The target is an archease domain-containing protein from an Acidobacteriota bacterium.

Target sequence: MYQFFDHTGEELFDSEAQALTDTLTDRTAVREVEQAAVSLQASSLEDLLVEWLNELVYRFEVHQWLTAGTALKIAGDTAGWRLDGTIAGERFDPARHPARVLVKSATYHGLSVTETPDGWRARIIFDI

Starting nanobody, numbered sequentially along the chain: QVQLQESGGGLVQAGGSLRLSCAASGRTDSINMMAWFRQTPGKEREFVAAIVFNLDVTLYADSVKGRLTISRGNAKNTVSLQMNVLKPDDTAVYYCAAGRRSRPDEMDYWGQGTQVTVSS

Co-folded model of the target and the binder:
Amino acid sequence: MYQFFDHTGEELFDSEAQALTDTLTDRTAVREVEQAAVSLQASSLEDLLVEWLNELVYRFEVHQWLTAGTALKIAGDTAGWRLDGTIAGERFDPARHPARVLVKSATYHGLSVTETPDGWRARIIFDI
Amino acid sequence: QVQLQESGGGLVQAGGSLRLSCAASGRTDSINMMAWFRQTPGKEREFVAAIVFNLDVTLYADSVKGRLTISRGNAKNTVSLQMNVLKPDDTAVYYCAAGRRSRPDEMDYWGQGTQVTVSS
Repeated sequence: MYQFFDHTGEELFDSEAQALTDTLTDRTAVREVEQAAVSLQASSLEDLLVEWLNELVYRFEVHQWLTAGTALKIAGDTAGWRLDGTIAGERFDPARHPARVLVKSATYHGLSVTETPDGWRARIIFDI
Repeated sequence: QVQLQESGGGLVQAGGSLRLSCAASGRTDSINMMAWFRQTPGKEREFVAAIVFNLDVTLYADSVKGRLTISRGNAKNTVSLQMNVLKPDDTAVYYCAAGRRSRPDEMDYWGQGTQVTVSS
């Protein structure tokens, strides 16, 4: 019997933020001790996802912010998509957070969605 | 080259439920998004809910979150809208739409619409 997973846009965006953090450092070492607001919009959902990940890259590069958790709301209207919410995390601390790979940007190239036994997977390419 | 056929509209009492269905036929291989919109007389058409196929996610307007659920139907190229705890404000013509891109402002194909009327 086929079991369908319920995947919202918020779930996808949270998963991609976790993947970005794990690319930058050991995401399990990142604490949720600070919160910050986030607000983005785009005409297409794919563009919104790229803007989302590039916003997190920007916050890492400029403010040394590492994202551990998210509380997001993604809503549509006739003009497009909006993302509003909070991110929880902390500043990068070289004593606790191993540096892994520098990420310059996220790109839309190679974006794909694959159904697996555990649910759906999306892939995006980080430019490093 | 894509035809959309809505079904499931009708009259329902407030607090009730209704399930809309939309079937796409024709050359559907390029469709990336199917969505529901609604319109009341004198107002602009508003986005309700969508499935974006390449990301396999559902998205909603703020006004309908928690009450309306879009899902894939049993048949290929079918989507449905489960509408629960209906209010008189949900009275509208509901349109199915399909697009090659995930842009609500660029839907390529539209159905004829189905009337949903919620009585108090």

Every structure and binding effect here is a computer prediction, not a measurement.

Is L55→Y + S102→K tolerated without loss of affinity? No, predicted affinity drops sharply, and the mutant cannot be placed reliably on the target. In the starting nanobody, L55 of CDR2 nestles against the target's L12, L45, E46 and L111, while S102 of CDR3 hydrogen-bonds to the target's L45, E46 and W81. Both replacements are bigger and may crowd these sites, though either could be responsible.

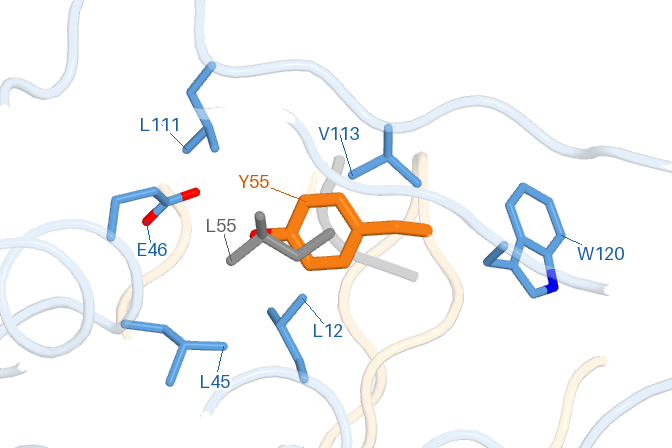
L55→Y overlaid on the earlier pose near target L12, L45, E46 and L111, with the old side chain gray, the new one orange and target residues blue. Throughout, dashed lines are the polar contacts of just the one model drawn; the description keeps to bonds found in a majority of the models.

What would you expect from V57→T + D105→G? Expect stronger binding, according to the prediction. In CDR2, V57 lay against the target's T8, G9 and L12; the similarly shaped threonine keeps L12 and trades the other two for L45. In CDR3, D105 made a backbone hydrogen bond with target T78, which glycine only grazes. These contacts don't explain the gain, and neither swap can take the credit alone. Both carry forward into the best design so far.

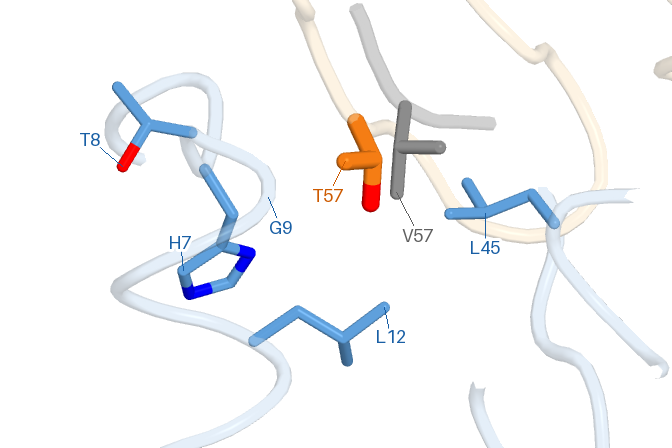
V57→T beside target T8, G9, L12 and L45.

Is it true that R103→H + P104→Y binds more poorly than the best design so far? Yes, far more poorly in the prediction, which finds no dependable binding position. These CDR3 neighbors cover adjoining patches of the target: R103 lies along S43 and S44, and P104 rests on D77, G80 and W81. Proline is compact and stiffens a loop, so tyrosine may spoil both fit and shape, while histidine lacks arginine's reach.

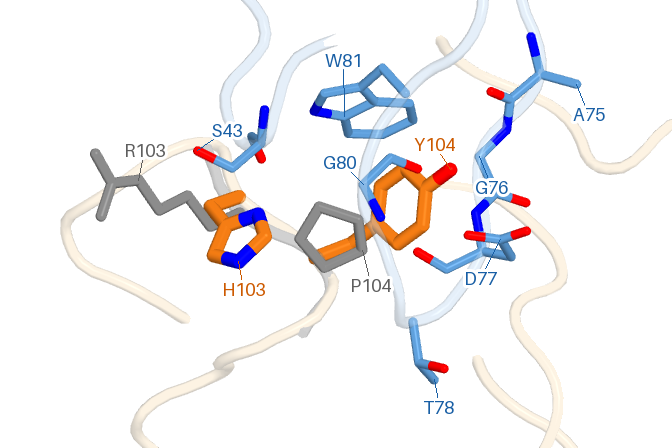
R103→H + P104→Y overlaid on the earlier pose near target S43, D77, G80 and W81.

Can the nanobody take N32→S + S102→T without losing affinity? No, modelled binding is much weaker, and the arrangement of the complex becomes uncertain. N32 in CDR1 and S102 both hydrogen-bond to the target's E46. Serine may be too short to stand in for asparagine, and although threonine keeps a hydroxyl at 102, its extra methyl may not fit so near the target's backbone.

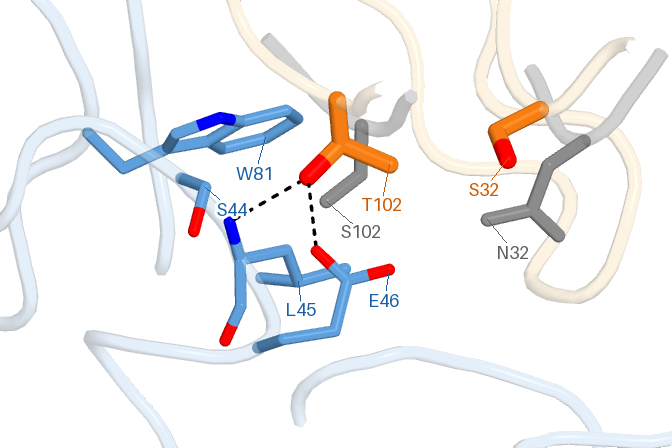
N32→S + S102→T with target S44, L45, E46 and W81.

What should we expect if L55→V + L59→G is tested against the target? Expect much weaker predicted binding. The CDR2 leucine at 55 touched the target's L12, L45 and E46, but valine reaches only L12. L59, in the same loop, leaned on the target's L45, I74 and W81, whereas glycine hardly meets even W81. The binder's S102 also loses its backbone-to-backbone hydrogen bond with L45, though G105 gains one with target T78. Stripping this much nonpolar contact probably leaves the hydrophobic patch underfilled.

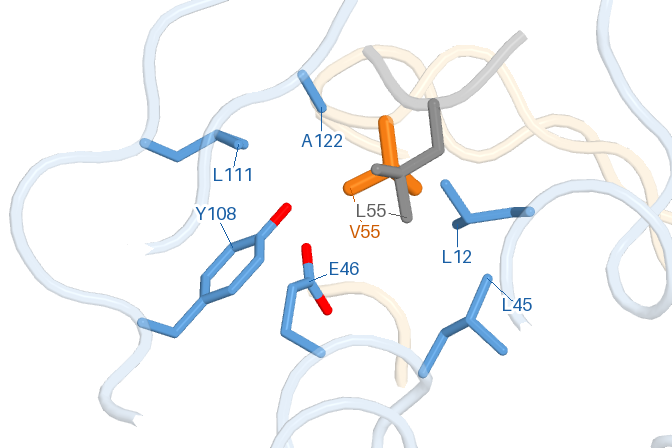
L55→V near target L12, L45 and E46.

A colleague suspects that T58→R + L59→S binds worse than the best design so far; does the prediction agree? Yes, and by a wide margin, with no trustworthy placement of the mutant. T58 in CDR2 hydrogen-bonds to the backbone of the target's H7 and G9. Arginine has the same backbone atoms but may disturb that close approach. At 59, serine, like glycine before it, is probably too small to cover the target's L45, I74 and W81.

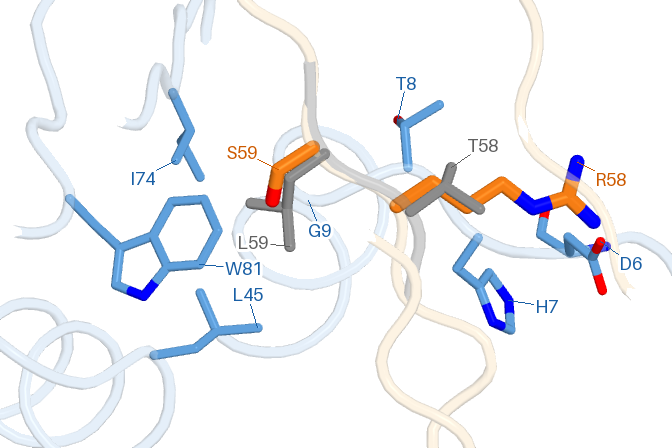
T58→R + L59→S overlaid on the earlier pose near target H7, G9, L45, I74 and W81.

Is T57→Y + S102→D tolerated? No, predicted affinity falls steeply, and how the mutant would sit is unclear. T57 tucks against the target's L12 and L45, where an aromatic ring may have no room. Aspartate at 102 replaces a hydrogen-bond donor with a negative charge beside the target's acidic E46, a likely source of repulsion.

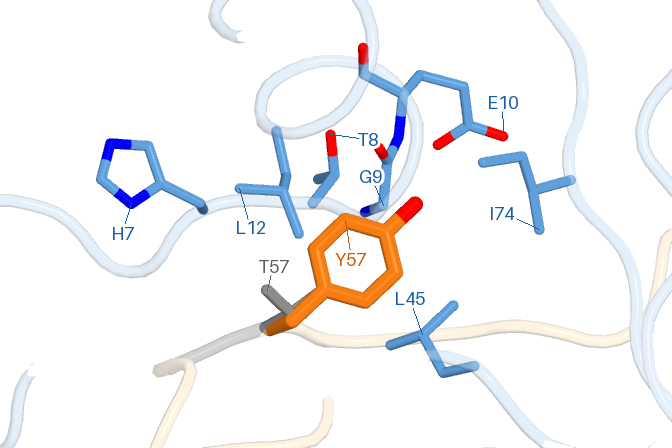
T57→Y overlaid on the earlier pose near target G9, L12 and L45.

What would you expect of S102→R + R103→Y? Expect far weaker computed binding, with no convincing complex. A positive charge near the target's E46 sounds attractive, but S102 sits close enough to bond with the backbone of target L45, so size may matter more than charge. Tyrosine, meanwhile, replaces the flexible arginine lying along the target's S43 and S44 with a stiff, neutral ring.

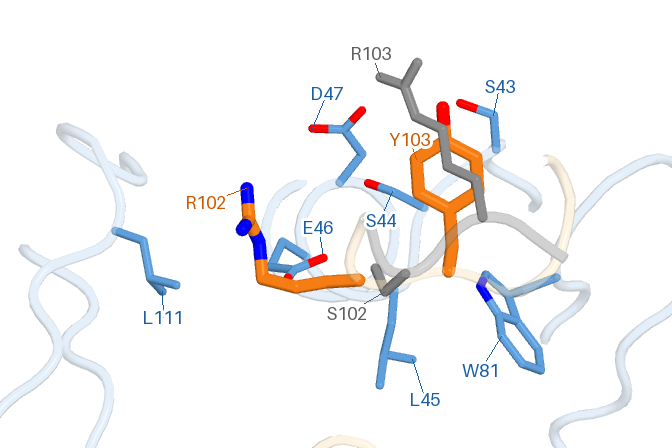
S102→R + R103→Y overlaid on the earlier pose near target S43, S44, L45, E46 and D47.

Is it true that L55→D + G105→E falls behind the best design so far? Yes, it is predicted to bind much more weakly and finds no clear position. Aspartate would put a short, charged group where leucine met the target's L12, L45 and E46, a poor match for two greasy residues and an acid. G105 only brushes target T78, so its contacts say little about glutamate's effect.

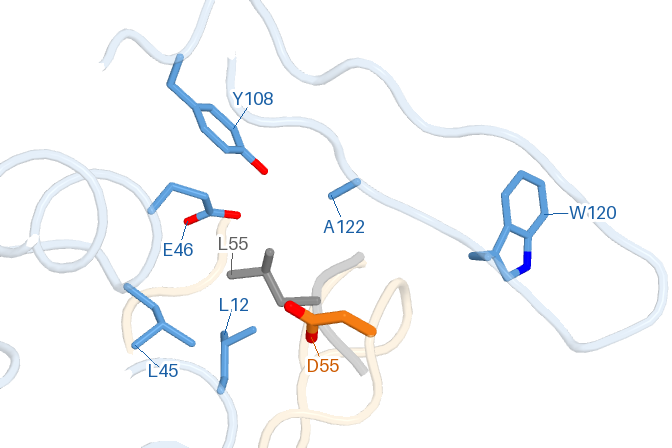
L55→D overlaid on the earlier pose near target L12, L45 and E46.

Does affinity survive T57→K + T58→N? No, the prediction shows a large loss and leaves the binding geometry unresolved. Lysine would bring a long, charged side chain to the target's nonpolar L12 and L45. Asparagine can form hydrogen bonds, but it lacks threonine's branching next to the backbone, which may help hold this stretch against the target's H7 and G9.

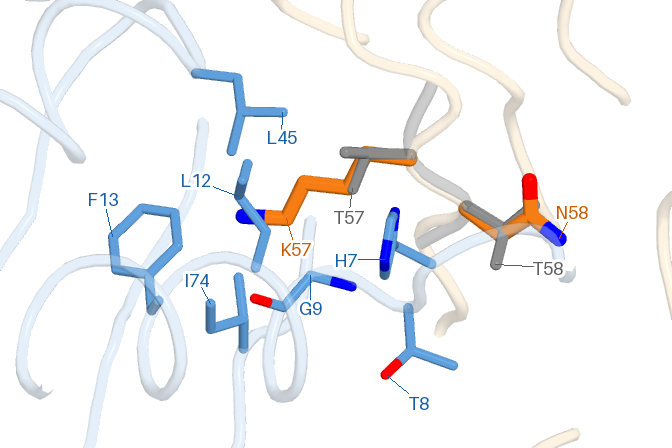
T57→K + T58→N overlaid on the earlier pose near target H7, G9, L12 and L45.

What would you expect from applying V52→R + G105→N? Expect a large drop in predicted binding, and no reliable fit. V52 in CDR2 is another of the nonpolar residues gathered around the target's L45, and a bulky, charged arginine is probably hard to house there. Asparagine replaces a glycine that scarcely meets the target, so its share of the loss is unclear.

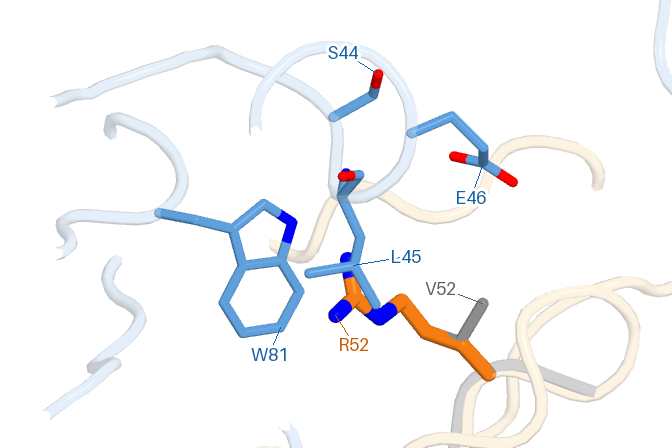
V52→R overlaid on the earlier pose near target S44, L45, E46 and W81.

Would a colleague be justified in thinking that L55→P + S102→L binds more poorly than the best design so far? Yes, the computed result is far worse, with no settled position on the target. Proline lacks leucine's reach toward the target's L12 and L45 and may bend CDR2. Leucine at 102 adds bulk and removes the hydroxyl that can bond to target E46.

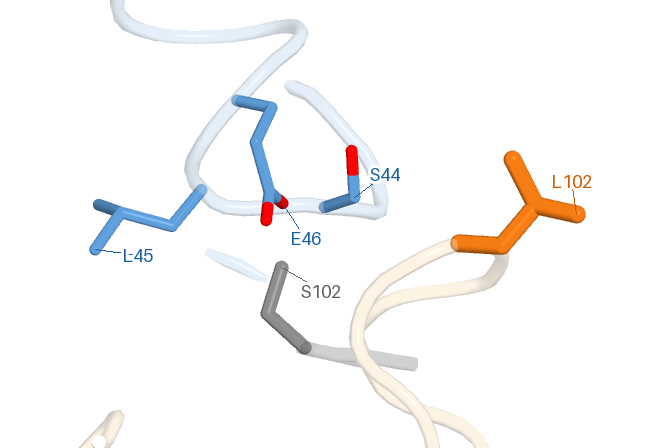
S102→L overlaid on the earlier pose near target S44, L45 and E46.

Is F53→L + P104→R tolerated without a cost in affinity? No, modelled affinity is much lower, and the complex cannot be pinned down. F53 in CDR2 makes only glancing contact with the target's W120, so the interface offers little explanation there. P104 is the likelier suspect: arginine might pair with target D77, but it gives up the compact ring that fits against G80 and W81.

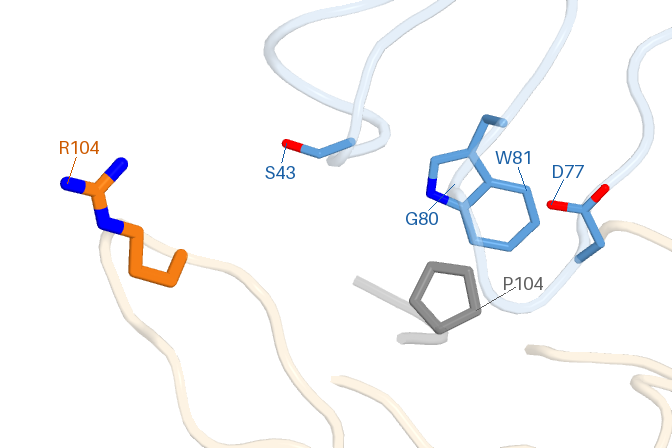
P104→R overlaid on the earlier pose near target D77, G80 and W81.

What should we expect from T57→V + R101→E? Expect stronger predicted binding. Restoring valine brings back contact with the target's T8 and G9, keeping L12 and giving up L45. Position 101, in CDR3, has no steady target contact as either arginine or glutamate, so any effect there is presumably indirect. Elsewhere, the binder's D62 now rests against target K73, and its D56 no longer sits close to the like-charged target D6. The swaps' separate contributions are unknown, and both join G105 in the best design so far.

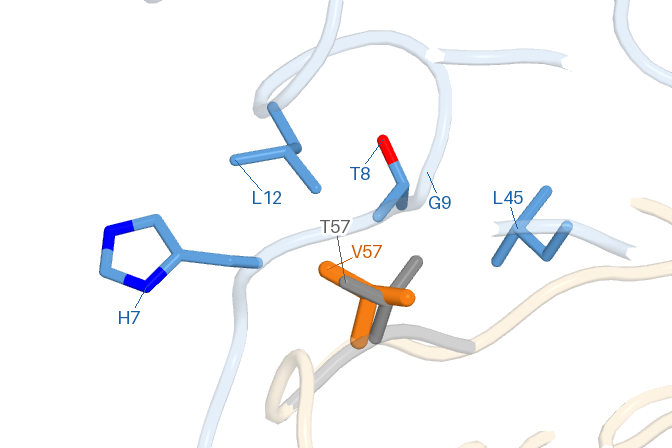
T57→V beside target T8, G9, L12 and L45.

Is it true that E101→D + P104→L binds more poorly than the best design so far? Yes, its predicted binding is weaker. Aspartate at 101 stays clear of the target, as glutamate did. Leucine at 104 keeps the target's D77 and W81 but trades G80 for G76. The binder's D56 gains contact with target W120, yet M33 loses target W81, D62 stops resting on K73, and S102 loses its backbone-to-backbone bond with L45. Replacing proline may shift CDR3 enough to loosen other contacts.

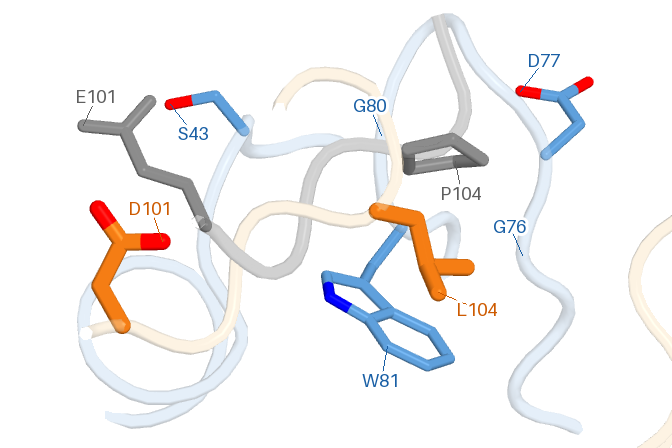
E101→D + P104→L with target G76, D77, G80 and W81.

The best design overall differs from the start only by R101→E + D105→G. It is predicted to bind far better, with a confidently modelled interface, although direct contacts at those two positions don't explain why.

Final sequence: QVQLQESGGGLVQAGGSLRLSCAASGRTDSINMMAWFRQTPGKEREFVAAIVFNLDVTLYADSVKGRLTISRGNAKNTVSLQMNVLKPDDTAVYYCAAGRESRPGEMDYWGQGTQVTVSS

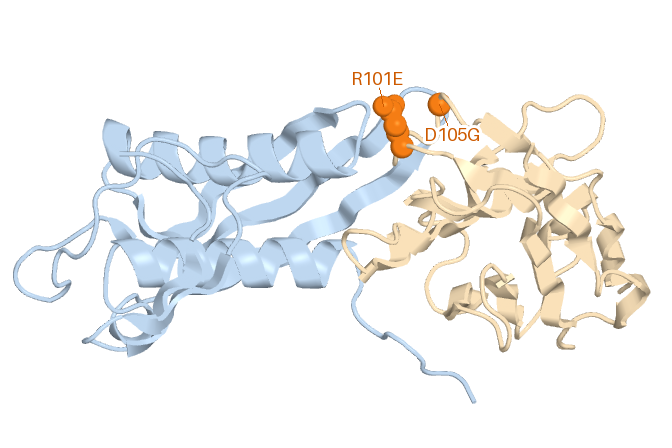
The final complex, with the target pale blue, the nanobody pale orange and the side chains that differ from the start as orange spheres.

So what does this target want? The predictions favor covering its L12, L45, I74 and W81 with medium-sized nonpolar side chains: V52, L55 and L59 on the binder, a small branched residue such as valine at 57, and M33, F47 and a compact proline at 104 around W81.

They also favor precise polar contacts. Keep a small serine at 102 to bond with the target's L45 and E46, N32 and N54 as further partners for E46, and T58 against the backbone of H7 and G9. In the final model, the binder's R103, D62 and K65 form salt bridges with the target's D47, K73 and E10, respectively.

Swaps came in pairs, so single-position lessons remain inferences. Still, the predictions argue against enlarging 102, replacing P104 or T58, shrinking the leucines, or putting bulk or charge into the hydrophobic patch. The predicted gains came with that core preserved and with changes at its margins, glutamate at 101 and glycine at 105.